Designing a nanobody against a bacterial LysM domain-containing protein

Target, a bacterial LysM domain-containing protein or one domain of it: MANSTEIKITGRYQSLVIANELSLDIQQFNKWNPGFEKALSAGKEYSMRLPKDKAPLFEVKKQALLAASLRALLQNF

Starting nanobody, numbered sequentially along the chain: QVQLVESGGSLVQPGGSLRLSCAASGRTSSIEVVGWFRQAPGKEREFVAAIIWGVGVSNYADSAKGRFTLSRDNTKNTVYLQMNSLKPDDTAVYYCAALEDLNKLLRRERFPYWGQGTQVTVSS

The two are predicted to dock like this:
């Protein structure tokens, strides 16, 4: 994966929520970020890999993406 | 380790309002989710609303949307359920529940901590 960057994050982000909002293919996101949700749900910091052109958009949206990820957990009732 | 006490349940006329409280004590710093559930006579317990502690993210059952609002008092370890436009179908015992690990939601496990319940009766 050329032209990528890593962003250290923590919190229960969901890979599908991030991929959809950043207009990324979920299967490709999961290839870039193995064990993403497992590490974050264990409370660990994760070095998320994204295309460089998506990193600024993630930084602007990070709180909204976390909120949407958490809301999706509450929909399991 | 966590104790929950509900209060505020009452008899009210249709169209009325009530505010339920859920006061948490014990190891309250470990709480990640507080939820409200209800059980009407002869029915299974059903979800009403839940809030993720600290970030204020909430979700509501379809029957509660637009009428009920969750809130938290940051200073009192208390969650409130404001219930407006009450209907006879809202009659139930309302239970507060707490969960210390969001991974339990992923595994669809039951909430480990429950209050004793507070009776809400909406009668015309």
């Amino acid at each position: 994966m050329a032209n990528s960057t890593e962003i250290k994050i923590t919190g229960r982000y969901q890979s599908l929520v991030i991929a959809n909002e950043l207009s990324l293919d979920i299967q490709q996101f999961n290839k870039w970020n193995p064990g993403f949700e497992k590490a974050l749900s264990a409370g660990k910091e994760y070095s998320m890999r994204l295309p460089k052109d998506k990193a600024p958009l993630f930084e602007v949206k990070k709180q909204a993406l976390l909120a949407a990820s958490l809301r999706a957990l509450l929909q399991n009732f | 380790q966590v104790q929950l006490v509900e209060s505020g349940g009452s008899l009210v006329q249709p169209g009325g309002s009530l505010r339920l409280s859920c006061a948490a004590s014990g190891r309250t710093s470990s709480i990640e989710v507080v939820g409200w559930f209800r059980q009407a006579p002869g029915k299974e317990r059903e979800f009403v609303a839940a809030i993720i502690w600290g970030v204020g993210v909430s979700n509501y059952a379809d029957s509660a949307k637009g009428r009920f609002t969750l809130s938290r008092d940051n200073t009192k370890n208390t969650v409130y359920l404001q219930m407006n436009s009450l209907k006879p179908d809202d009659t139930a015992v309302y239970y507060c529940a707490a969960l210390e690990d969001l991974n339990k939601l992923l595994r669809r496990e039951r909430f480990p901590y429950w209050g004793q319940g507070t009776q809400v009766t909406v009668s015309s």

All structures and outcomes here are computed predictions, not experimental measurements.

Problem: In the starting nanobody, I52 in CDR2 rests against target L70 and L74, and L102 in CDR3 against target R12 and L73. What do I52W and L102Y do together?

Solution: The candidate is predicted to bind more weakly, so the start remains the running best. No reliable pose emerges. One or both larger rings may crowd the interface.

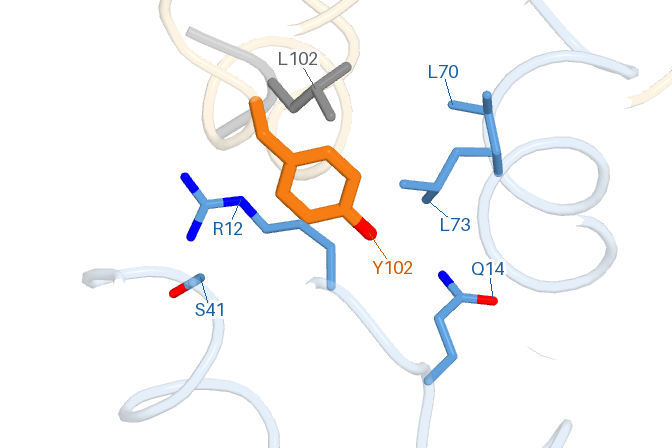
L102Y near target R12, S41, L70 and L73, with the old side chain gray, the new one orange and target residues blue. These views use one predicted model apiece and draw its polar contacts as dashes; the text follows the consensus of the predictions, so the two can differ.

Problem: Nanobody V55, also in CDR2, only grazes target L70, while I52 touches L70 and L74. What follows from I52F with V55P?

Solution: Predicted affinity rises, and this becomes the running best. The pose shifts: F52 meets target R12, L66 and L70, and P55 meets L66. Nanobody E32 gains packing on R12, V33 on L70 and V57 on L66, while V57 leaves L70 and R71 and F47 leaves F77. The phenyl ring may cover the leucines better and proline may stiffen the loop, but their shares cannot be separated.

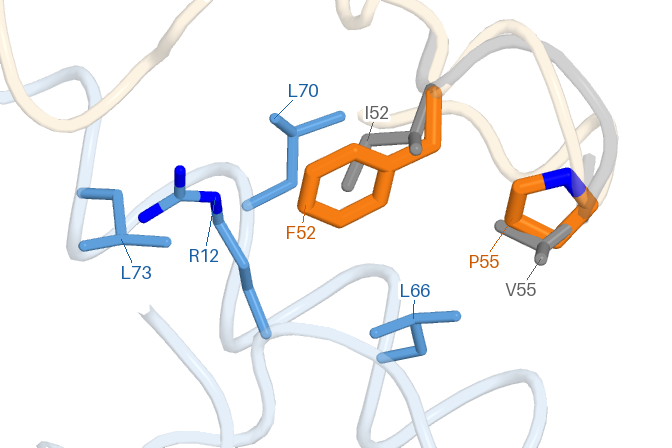
I52F and V55P with target R12, L66, L70 and L73.

Problem: E32 in CDR1 packs and forms a salt bridge with target R12, and P55 lies on target L66. How does E32I with P55T fare?

Solution: It is predicted to bind much more weakly, with no dependable pose. Isoleucine cannot pair with a charge and threonine is more polar and flexible than proline, so either could be responsible.

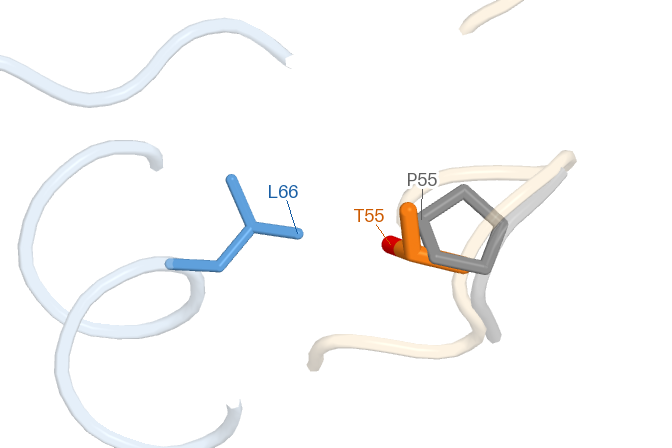
P55T beside target L66.

Problem: In CDR3, L102 contacts target R12 and L73, and F111 now contacts target L74. What happens with L102I and F111R?

Solution: Predicted affinity falls steeply, and the nanobody's placement becomes uncertain. Branching near the backbone at 102 or a charge beside a target leucine could each be the cause.

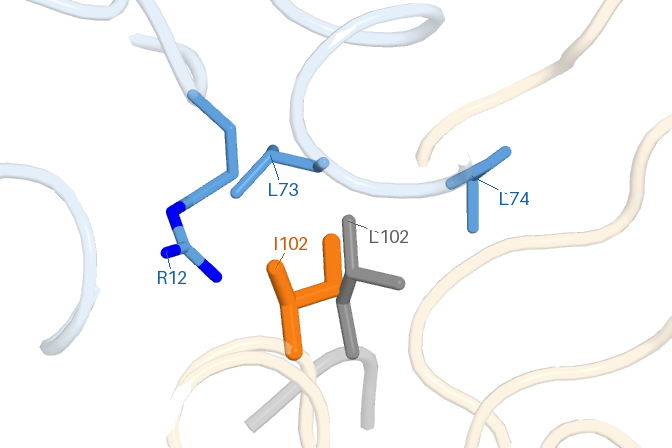
L102I with target R12, L73 and L74.

Problem: N103 in CDR3 makes hydrogen bonds to target R12 and the backbone of target S41. What is the effect of N103A?

Solution: Weaker binding is predicted, without a clear pose. Alanine's side chain cannot form hydrogen bonds, which probably costs the loop a polar anchor.

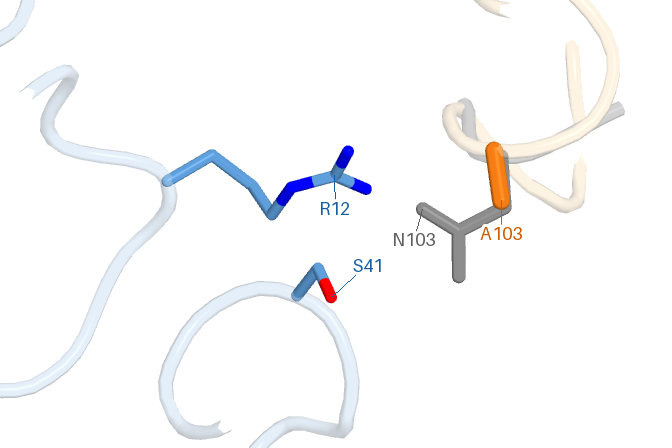
N103A with target R12 and S41.

Problem: V33 in CDR1 sits against target L70. What does V33Y change?

Solution: Predicted affinity drops sharply, and no convincing complex forms in the model. Tyrosine is likely too large for the space that valine fills.

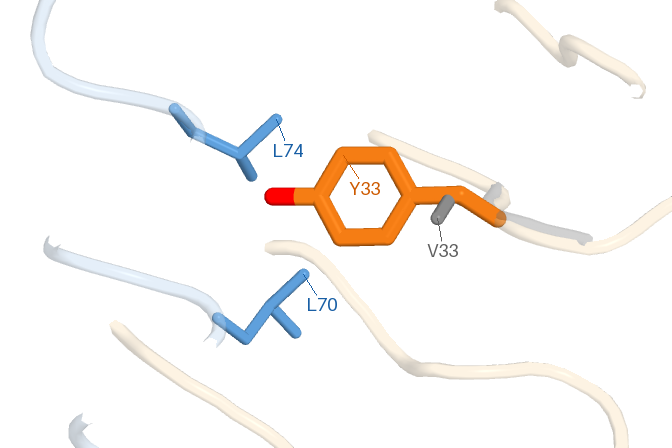
V33Y with target L70 and L74.

Problem: L106 in CDR3 just brushes target L73. How does L106I compare?

Solution: Predicted affinity is essentially unchanged, and the mutation is not kept. I106 has no consistent target contact, suggesting that little depends on this touch in the current pose.

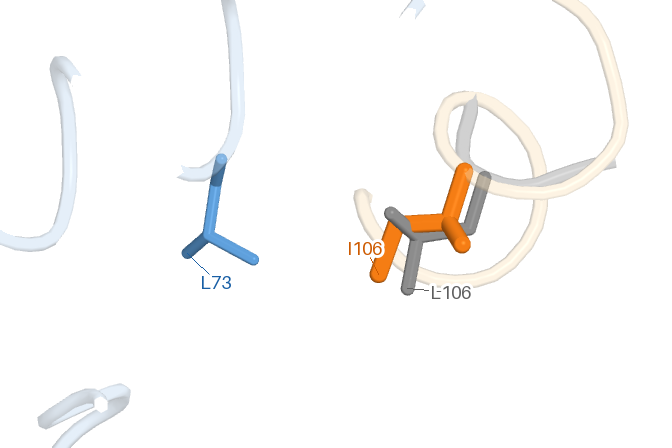
L106I near target L73.

Problem: Nanobody L102 still lies on target R12 and L73, and F111 on target L74. What about L102F with F111T?

Solution: This pair is predicted to bind far more weakly, and its pose is unresolved. A ring may not fit at 102, or threonine may be too small and polar at 111.

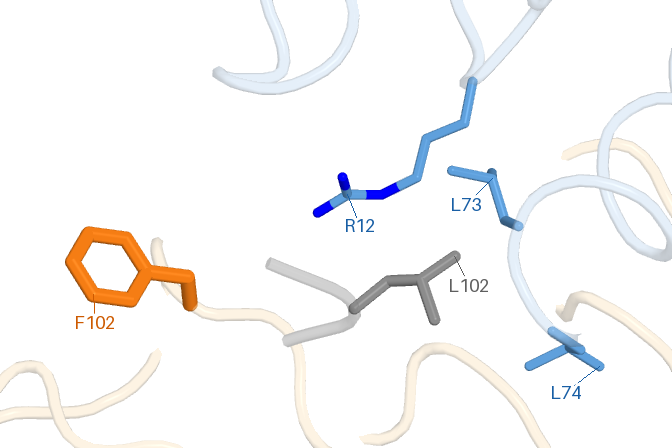
L102F with target R12, L73 and L74.

Problem: What happens when N103Y replaces the nanobody asparagine that bonds to target R12 and S41?

Solution: There is a large fall in predicted affinity and no trustworthy pose. Tyrosine can form hydrogen bonds, but its hydroxyl probably reaches too far to stand in for the short amide.

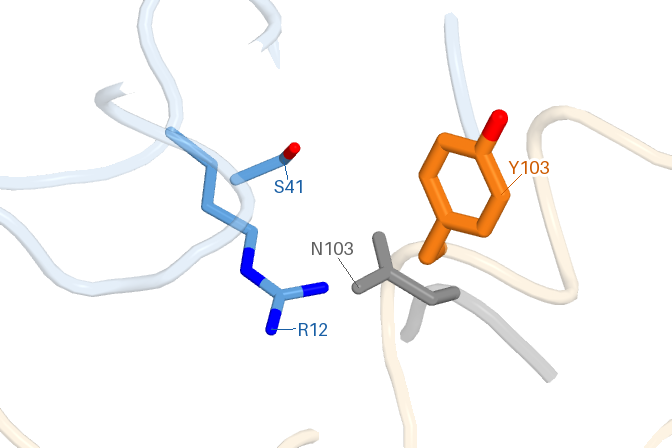
N103Y with target R12 and S41.

Problem: In CDR2, A50 lightly touches target L70 and L74, and V57 packs against target L66 and A67. What comes of A50L with V57D?

Solution: Much weaker binding is predicted, with no settled pose. Aspartate brings a charge to a nonpolar patch, and leucine may overfill alanine's space; either could explain it.

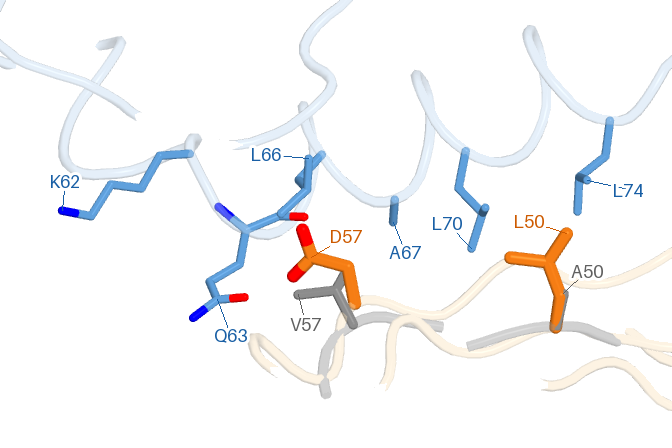
V57D and A50L with target K62, Q63, L66, A67, L70 and L74.

Problem: I51 in CDR2 makes only marginal contact with target L70. What does I51M do?

Solution: The candidate is predicted to bind more tightly and becomes the running best. M51 touches L70 just as faintly, so the contacts do not explain the gain.

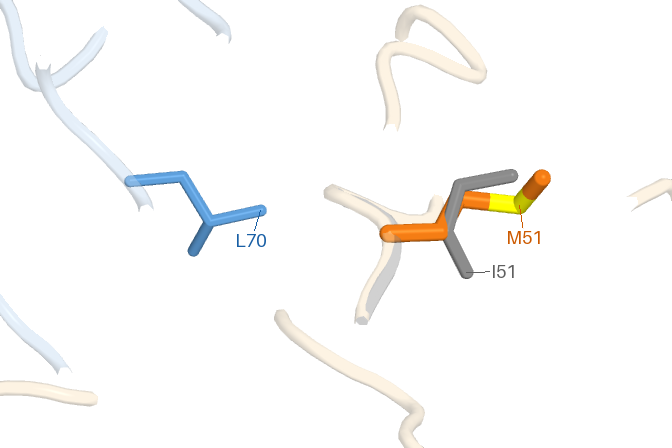
I51M near target L70.

Problem: Nanobody F52 covers target R12, L66 and L70, and D101 in CDR3 forms a salt bridge with R12. How do F52S and D101V fare together?

Solution: Predicted affinity falls a long way, and the pose cannot be pinned down. Both a large nonpolar surface and a charge pair are removed, so the cause is ambiguous.

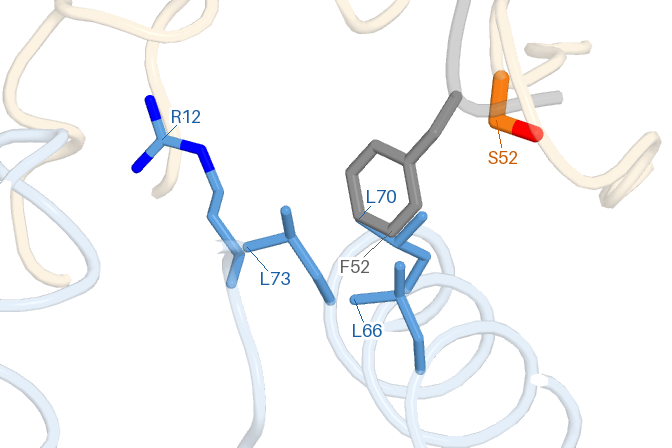
F52S with target R12, L66, L70 and L73.

Problem: With nanobody N103 still bonded to target R12 and the S41 backbone, what does N103R bring?

Solution: It is predicted to bind more weakly. R103 leans on S41 without the hydrogen bonds. Nanobody N59 gains contact with target L70, but E32 loses its packing on R12 and D101 its salt bridge. Arginine likely fits this polar site poorly and may repel R12.

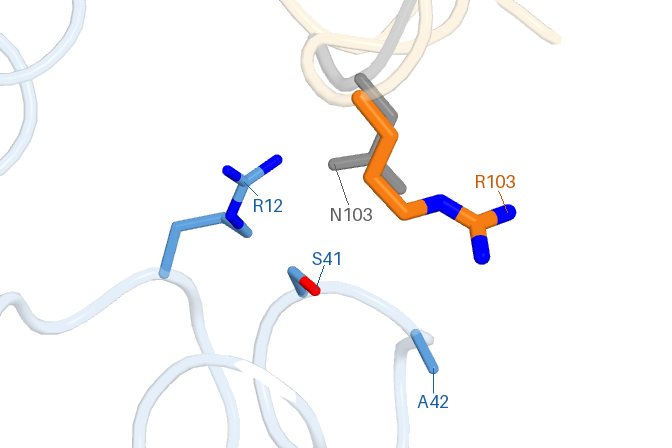
N103R with target R12, S41 and A42.

Problem: Nanobody F52 spans target R12, L66 and L70. What is the result of F52L alone?

Solution: Predicted affinity falls heavily, leaving no reliable pose. Leucine is also hydrophobic, so the ring's size and flat shape seem to matter.

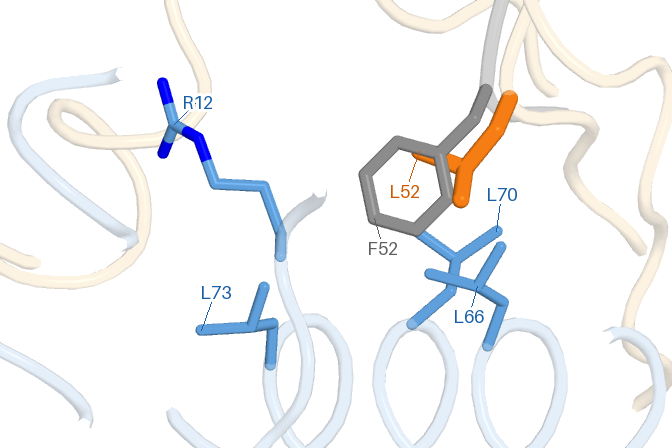
F52L with target R12, L66, L70 and L73.

Problem: F52Y adds a hydroxyl to that same nanobody ring on target R12, L66 and L70. How does it compare?

Solution: The candidate is predicted to bind much more weakly. Y52 keeps only L70, and nanobody N59 loses its packing and backbone hydrogen bond with target A67, although F37 and F111 gain contact with target F77. The hydroxyl probably has no room in the original arrangement.

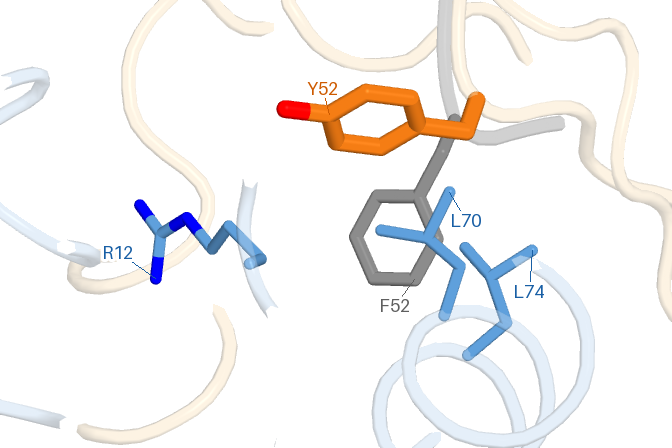
F52Y with target R12, L70 and L74.

Problem: What does N103P do at the nanobody position that hydrogen-bonds to target R12 and S41?

Solution: A steep loss of affinity is predicted, with the pose in doubt. Proline lacks the side-chain amide and may also distort CDR3.

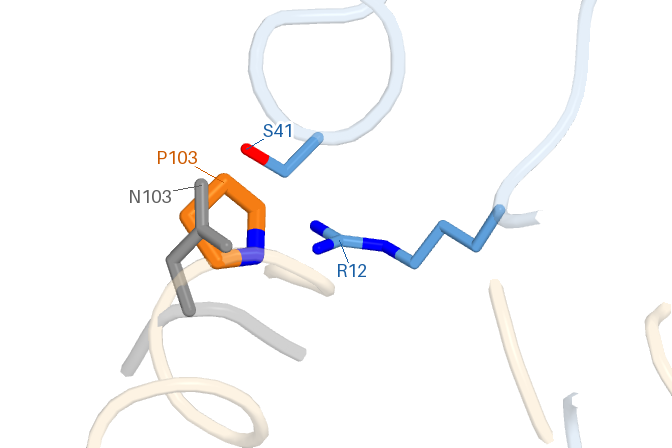
N103P with target R12 and S41.

Problem: Nanobody F111 rests on target L74. What follows from F111I?

Solution: Predicted affinity rises, making this the running best. I111 has no stable target contact, but nanobody F52 now reaches target L73, N59 hydrogen-bonds to R71 and L99 meets F77. E32 loses its packing on R12, D101 its salt bridge and L102 its contact with L73. The benefit seems indirect: a smaller side chain may let the target's helix settle differently.

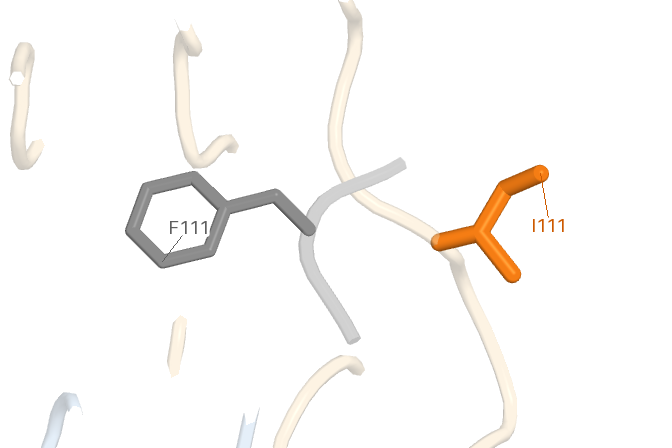
F111I in the nanobody's CDR3.

Problem: Nanobody F52 now touches target R12, L66, L70 and L73. What does F52L do in this setting?

Solution: It is predicted to bind far more weakly, and no firm pose emerges. Leucine again seems unable to replace the ring.

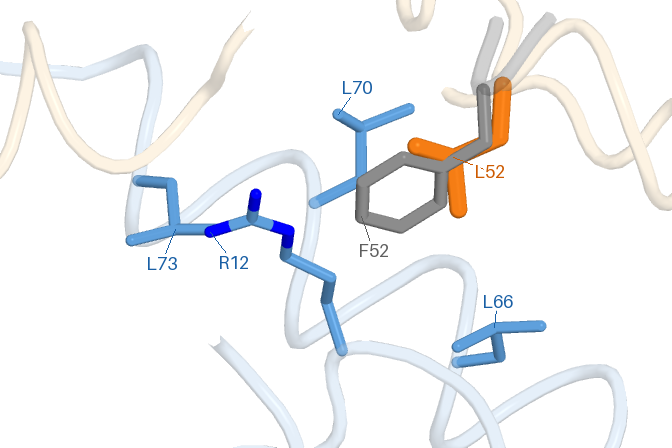
F52L with target R12, L66, L70 and L73.

The best design overall carries I51M, I52F, V55P and F111I. It is predicted to bind much more tightly than the start, though its modelled interface is only moderately certain.

Final nanobody: QVQLVESGGSLVQPGGSLRLSCAASGRTSSIEVVGWFRQAPGKEREFVAAMFWGPGVSNYADSAKGRFTLSRDNTKNTVYLQMNSLKPDDTAVYYCAALEDLNKLLRRERIPYWGQGTQVTVSS

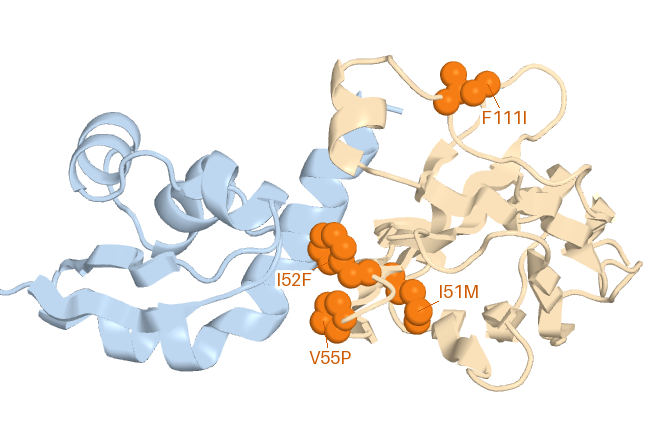
The final complex, with the target pale blue, the nanobody pale orange and the side chains that differ from the start as orange spheres.

The predictions favor closely fitted nonpolar side chains along the target helix bearing L66, A67, L70 and L73. Nanobody F52 is central and also reaches target R12, with P55 and V57 on L66 and V33 on L70. Nanobody F47 covers target R71 and L74, while L99, L102, L105 and L106 gather around target F77. Methionine at 51 and isoleucine at 111 are favored despite little or no direct contact.

Around this core, the predictions favor specific polar partners. Nanobody N103 bonds to target R12 and the S41 backbone, E32 pairs with R12, N59 bonds to R71 and the A67 backbone, and the Y60 backbone also bonds to R71. The D101 salt bridge appears dispensable in the final pose.

They disfavor leucine or tyrosine at nanobody position 52, tyrosine at 33, and alanine, tyrosine, arginine or proline at 103. Replacing L102 or putting a charge at 57 also looks risky, though those mutations appear only in pairs.